A nanobody against a Salarchaeum blue copper protein

The target, a blue (type 1) copper domain-containing protein from Salarchaeum, or possibly one domain of it: MDRRQFLRTAGVGSVAALAGCAGGTNVTVTSLPPETVLVKVAPDGGYKFSPDTLTIEAGTTVIWKWFDGGHNVVPDGIPAESDWKGHEEWEGPGFEHQHTFTVPGDYHYICVPHENLGMVGDITVVEE

The starting nanobody: QVKLEESGGGSVQTGGSLRLTCAASGRVSSDIQMGWFRQAPGKEREFVSGIGTSGTGSGYADSVKGRFTISRDNAKNTVDLQMNSLKPEDTAIYYCAAQRVRRRGNRRDYEEYWGQGTQVTVSS

Here is the predicted structure of the unmutated complex.
Amino acid sequence: MDRRQFLRTAGVGSVAALAGCAGGTNVTVTSLPPETVLVKVAPDGGYKFSPDTLTIEAGTTVIWKWFDGGHNVVPDGIPAESDWKGHEEWEGPGFEHQHTFTVPGDYHYICVPHENLGMVGDITVVEE
Amino acid sequence: QVKLEESGGGSVQTGGSLRLTCAASGRVSSDIQMGWFRQAPGKEREFVSGIGTSGTGSGYADSVKGRFTISRDNAKNTVDLQMNSLKPEDTAIYYCAAQRVRRRGNRRDYEEYWGQGTQVTVSS
């Protein structure tokens, strides 16, 4: 499975199989689109992020998509250099929040109203 | 400390309207998010609507979208929920809720406040 070389995450990465290199150095790997990973917020009305645990490479964009209402995505223990602010407002179905993770480290986040019900998530960002 | 008090609950027939008001007192500021949750008998508490401190304004549960309107009066520190076209399924205890997020170094602390609840009953 060639995805393991390229992706360490459960992601929706697009790999453009372009043979369109002009010239002798056609290493197209460095030109591939950024990796994107989907996290569902409250799928099926559950108090959960799905997946709730990720390992991603730096440069990966994570998209949170809301499937039910009354949830937020609030960082609670992230690397000091990270500028990720999450999304603190309560939102309903169809809302999206995204962040591209560039700072390696461990990221813990929560849904504030449902933290006690286990609605938390963890992201490990590794260097490429 | 923030204290929240709900008012405006009551009984109406299907198709009727009610207006709930939540009055906030104490350390209330523009950095606090406010909104409404509800709990029907035998069900989990569910989100109804929220109105925030950031640019998105307001969110609604799908079940109330187009029928309910949330609004905020910062001069009175109140949040209102106008509920139109009420259905029996809207019968619940409605709770005002507030949340403040504070930054402490590299971590964020959360303050969460709940009102006592107000009963809304919609008869067929």

Both chains are numbered sequentially, with no antibody scheme. The target site combines strand residues V74 to G77 and I110 with loops carrying N72, the acidic stretch around W90, and V112, P113 and E115. Everything here is computed: predicted structures and their interfaces decide each outcome, with no assay involved.

The first mutant, T56→E/R107→N, is predicted to make no real difference. These CDR2 and CDR3 swaps make the nanobody more negative, but it has no reliable placement with or without them, so the start remains the working design.

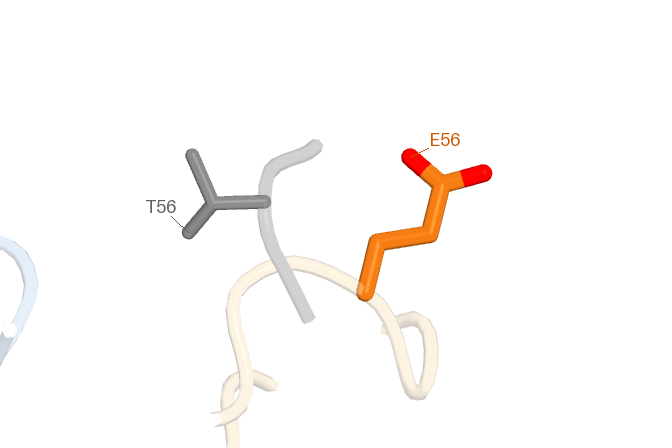
T56→E with the old binder overlaid on the new pose, in the close-up colours of gray for old side chains, orange for new and blue for target residues, none of which is near enough to draw here. Dashes in these pictures mark polar contacts in a single prediction; the discussion ignores those that don't recur across predictions.

G57→Q in CDR2 also comes out level. The docking stays too uncertain to assign contacts, and the swap is dropped.

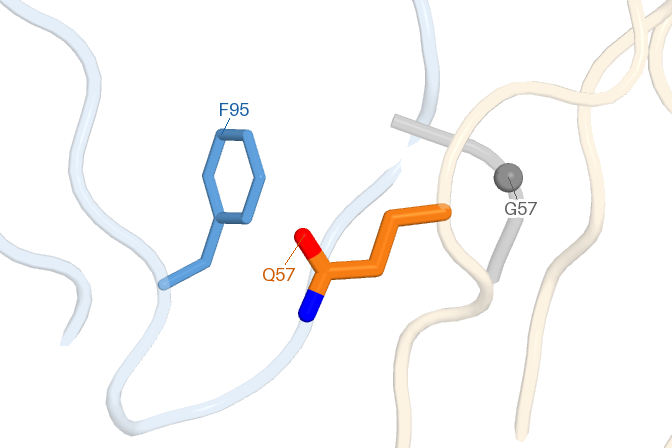
G57→Q near target F95, with the old binder overlaid on the new pose.

R108→V in CDR3 comes out far ahead in the prediction and becomes the working design. The nanobody now settles into a defined pose, with V108 against target V74 and D76 and its backbone hydrogen bonded to D76. A compact, β-branched residue plausibly fits alongside this strand better than a long, charged one.

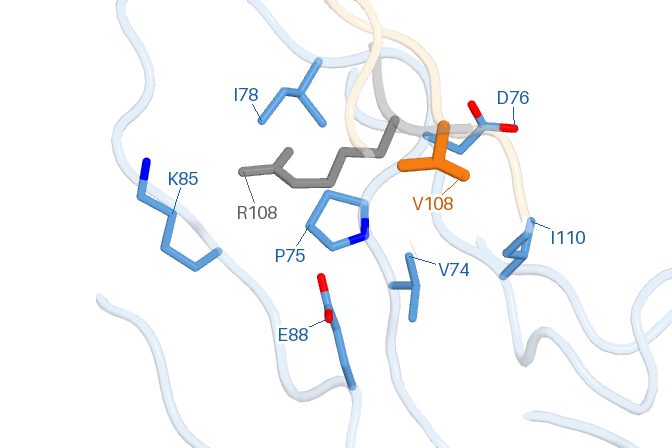
R108→V with target V74, P75, D76 and I110 among the surrounding residues.

For Q99→A/R107→G, both in CDR3, the predicted effect is negative. Q99 hydrogen bonds to target N72 and rests against target W90 and V112, whereas alanine reaches only W90. Position 107 just grazes the target either way. The nanobody's Y110 also loses its hydrogen bond to target E115, and a new salt bridge from its R103 to target E88 does not rescue the pair.

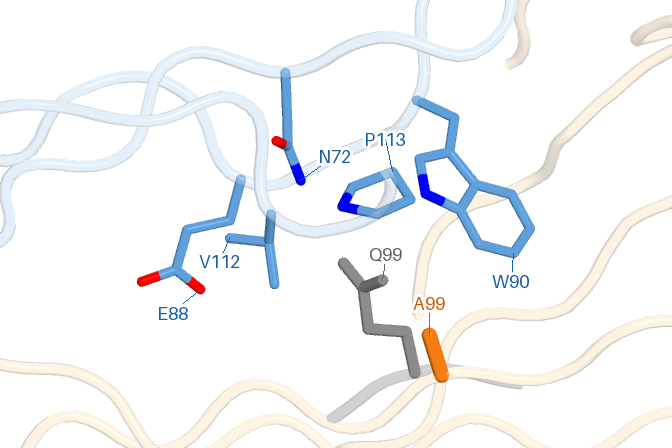
Q99→A beside target N72, E88, W90, V112 and P113.

G57→R leaves the prediction about where it was and is not kept. Glycine makes no consistent contact, while arginine pairs with target E91 and leans on target F95. Small losses elsewhere may offset this, or an exposed salt bridge may simply be worth little.

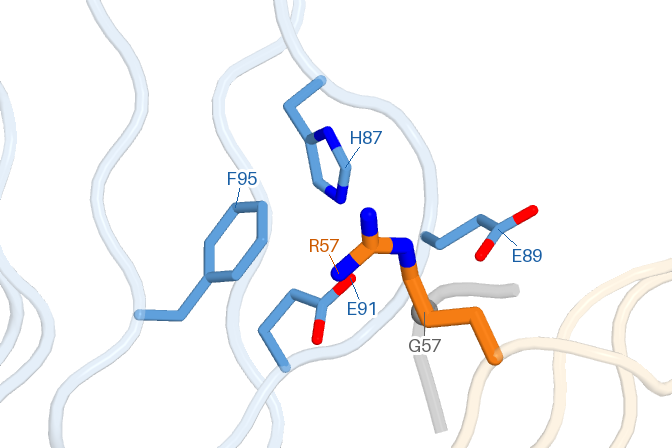
G57→R beside target H87, E89, E91 and F95.

I32→Y in CDR1 is likewise neutral in the prediction and is set aside. Neither side chain engages the target consistently.

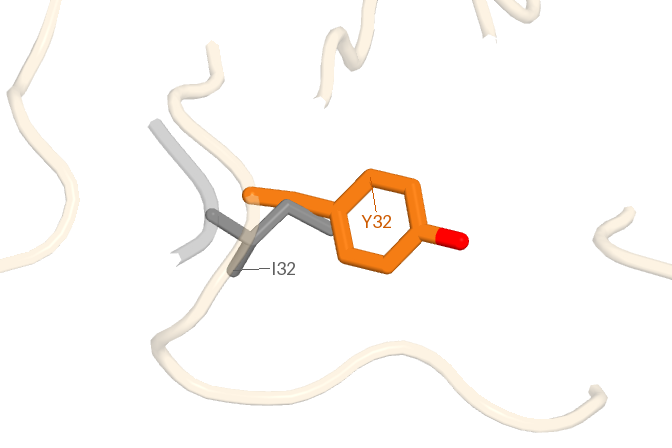
I32→Y, with no target residue near enough to draw.

Q99→T is predicted to diminish binding. Threonine still touches target W90 but gives up target N72 and V112. This swap isolates position 99 and suggests that polarity alone is insufficient: glutamine's reach probably matters too.

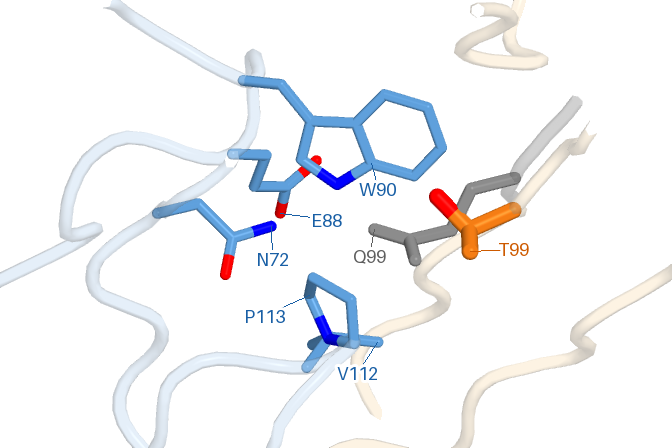
Q99→T beside target N72, E88, W90, V112 and P113.

S58→T/V101→I comes out ahead, and both swaps join the working design. Position 58 in CDR2 only brushes target E91 before and after. In CDR3, V101 contacts target E88, and the longer isoleucine adds target V74 and V112. Better hydrophobic filling is the likely explanation, though neither swap is tested alone.

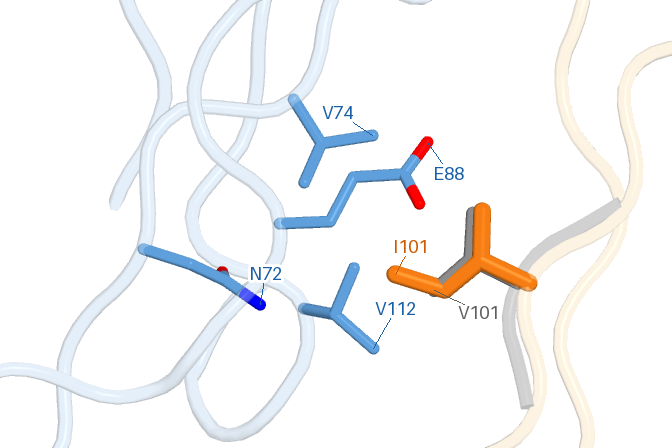
V101→I among target N72, V74, E88 and V112.

Q99→A/R107→G, repeated on this background, falls far behind in the prediction. Alanine again forfeits target N72 and V112, while glycine gives up only a glancing contact with target G77. Given the threonine result, losing Q99 is the stronger suspect.

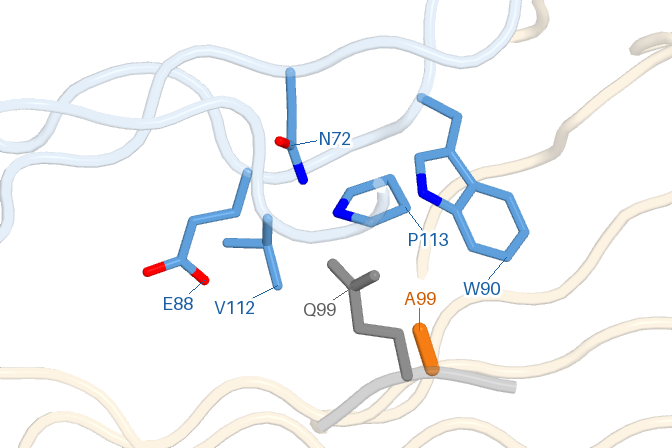
Q99→A with target N72, E88, W90, V112 and P113 around it.

The CDR3 pair R103→Y/Y110→F has a negative predicted effect. Position 103 trades a hydrogen bond to the backbone of target P75 for one to target E88. Phenylalanine at 110 keeps target V112 but loses target I110 and, lacking a hydroxyl, the hydrogen bond to target E115. That loss could explain the result, but the pair cannot settle it.

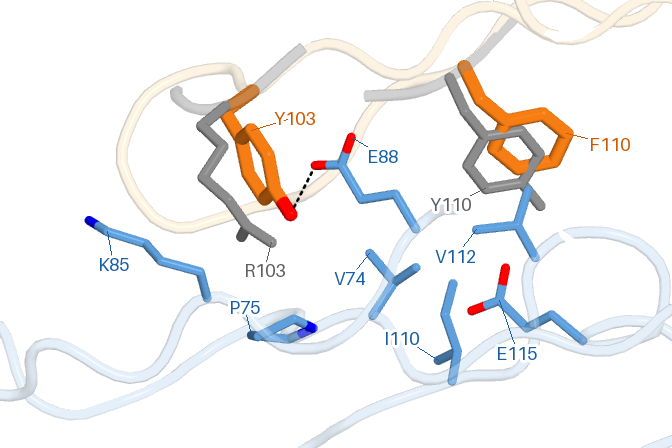
Y110→F and R103→Y, with target V74, P75, E88, I110, V112 and E115 nearby.

G35→S/Y110→W is predicted to diminish binding sharply. Serine in CDR1 makes fuller contact with target W90 than glycine does, but tryptophan loses target I110 and E115, as phenylalanine did. The pose shifts, and framework residues F37 and D62 come away from target W90 and P93, respectively. Both failed replacements of Y110 hint that tyrosine's shape and hydroxyl suit this spot.

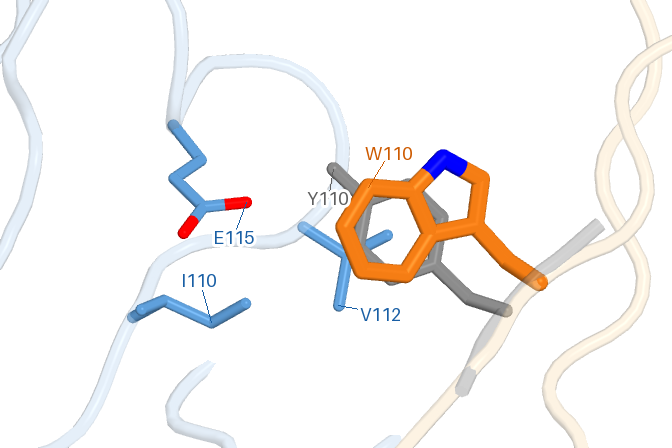
Y110→W beside target I110, V112 and E115.

Q33→I in CDR1 makes little predicted difference and is not kept. Glutamine hydrogen bonds to the backbone of target E88 and W90 and lies against target E89 and W90. Isoleucine retains only the W90 packing, so those hydrogen bonds appear dispensable.

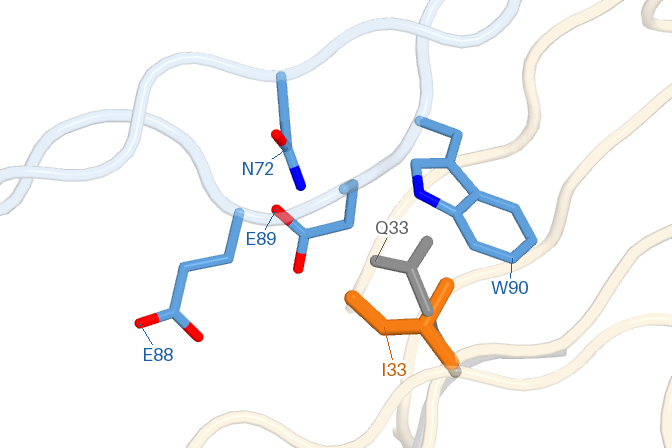
Q33→I beside target N72, E88, E89 and W90.

G35→P/V108→A also comes out even, leaving the working design unchanged. Proline presses against target W90. Alanine loses valine's packing with target V74 and D76 but preserves the backbone hydrogen bond to D76. Perhaps the earlier gain at 108 owes much to removing arginine, although proline and other new contacts could be masking a cost.

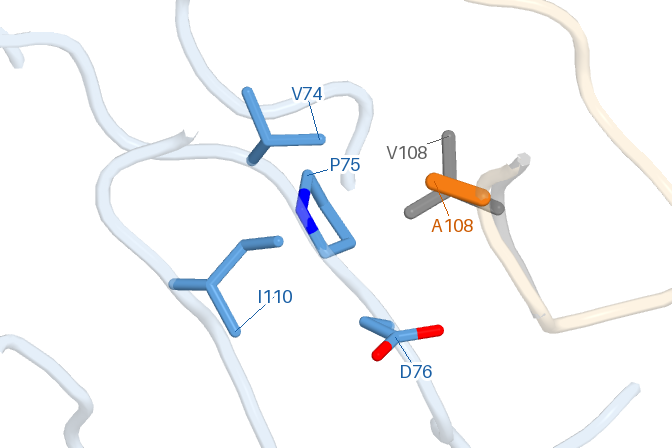
V108→A beside target V74, P75, D76 and I110.

R103→Y/E112→L is predicted to boost binding, and both swaps are carried forward. This time Y103 keeps the hydrogen bond to the backbone of target P75. The nanobody's E112, in CDR3, only skims target V112 and P113, whereas leucine sits against P113. A nonpolar residue on this nonpolar patch, with less negative charge near an acidic site, may explain the gain, but the credit stays shared.

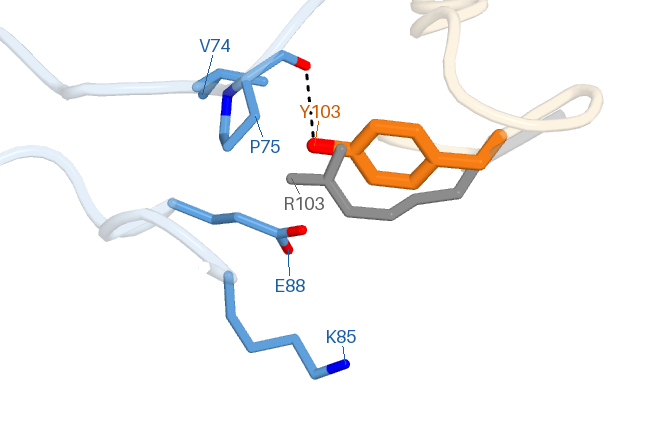
R103→Y beside target V74, P75, K85 and E88.

G57→R/Q99→A comes out behind in the prediction. Arginine again pairs with target E91 and contacts target E89 and F95. Alanine surrenders Q99's hydrogen bonds, now to target N72, W90 and the E88 backbone. Since G57→R was neutral alone, position 99 probably carries the loss.

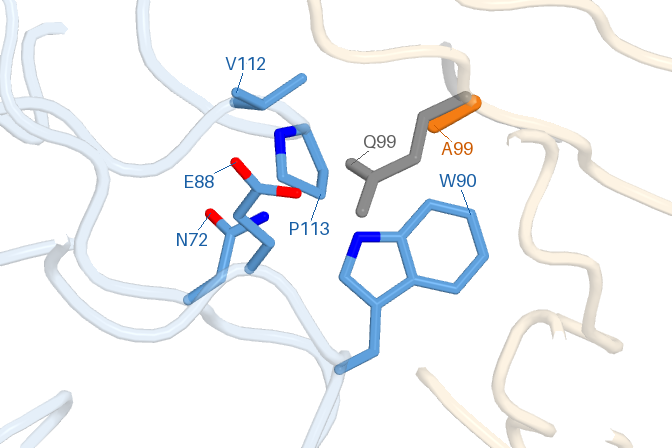
Q99→A facing target N72, E88, W90, V112 and P113.

For Q33→I/T53→K the predicted effect is positive, and the pair is adopted. Q33 here contacts only target E89, and isoleucine adds target W90. In CDR2, threonine hardly meets target E89, while lysine forms a salt bridge with target E88, which the nanobody's I101 no longer contacts. The earlier neutrality of Q33→I points toward the lysine, though the background has changed.

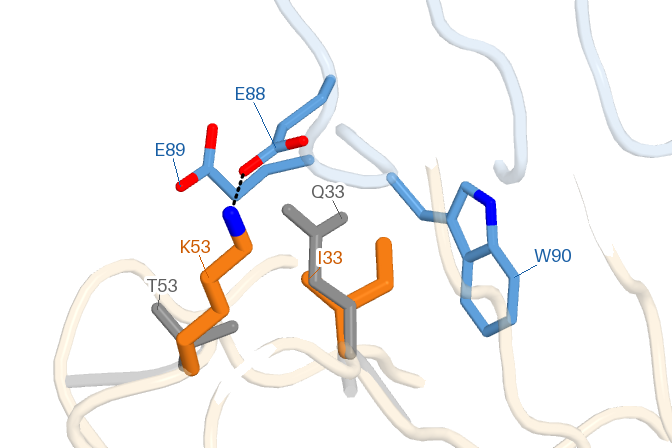
Q33→I and T53→K beside target E88, E89 and W90.

That mutant is the best overall, far ahead of the start and with a confidently predicted interface. It carries Q33→I/T53→K/S58→T/V101→I/R103→Y/R108→V/E112→L.

The final sequence: QVKLEESGGGSVQTGGSLRLTCAASGRVSSDIIMGWFRQAPGKEREFVSGIGKSGTGTGYADSVKGRFTISRDNAKNTVDLQMNSLKPEDTAIYYCAAQRIRYRGNRVDYELYWGQGTQVTVSS

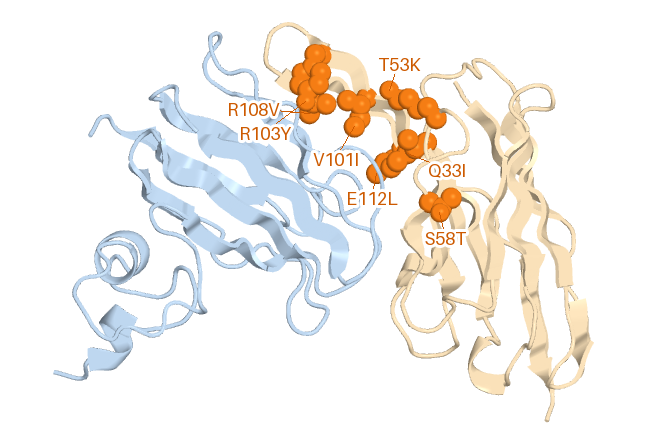
The final complex, target pale blue and binder pale orange, with side chains that differ from the start as orange spheres.

Against this target, the predictions favor a binder that surrounds target W90 and runs CDR3 beside target V74 to G77. The nanobody's I33, F37, F47, A97 and Q99 enclose the tryptophan, with Q99's long amide side chain also reaching target N72. Position 108 appears to want a small nonpolar residue whose backbone can bond to target D76, while neighbouring N106 and R107 add polar contacts along that edge.

The favored designs also cover target V74, P75, I110, V112 and P113 with the nanobody's I101, Y103, Y110 and L112, keep Y110's hydroxyl on target E115, and place K53 by target E88. Support for these choices comes from paired swaps, so it is less certain. The predictions argue against arginine at 108, shortening Q99, and probably phenylalanine or tryptophan at 110. They show no benefit from a bigger ring at 32 or from reaching for target E91 with arginine at 57.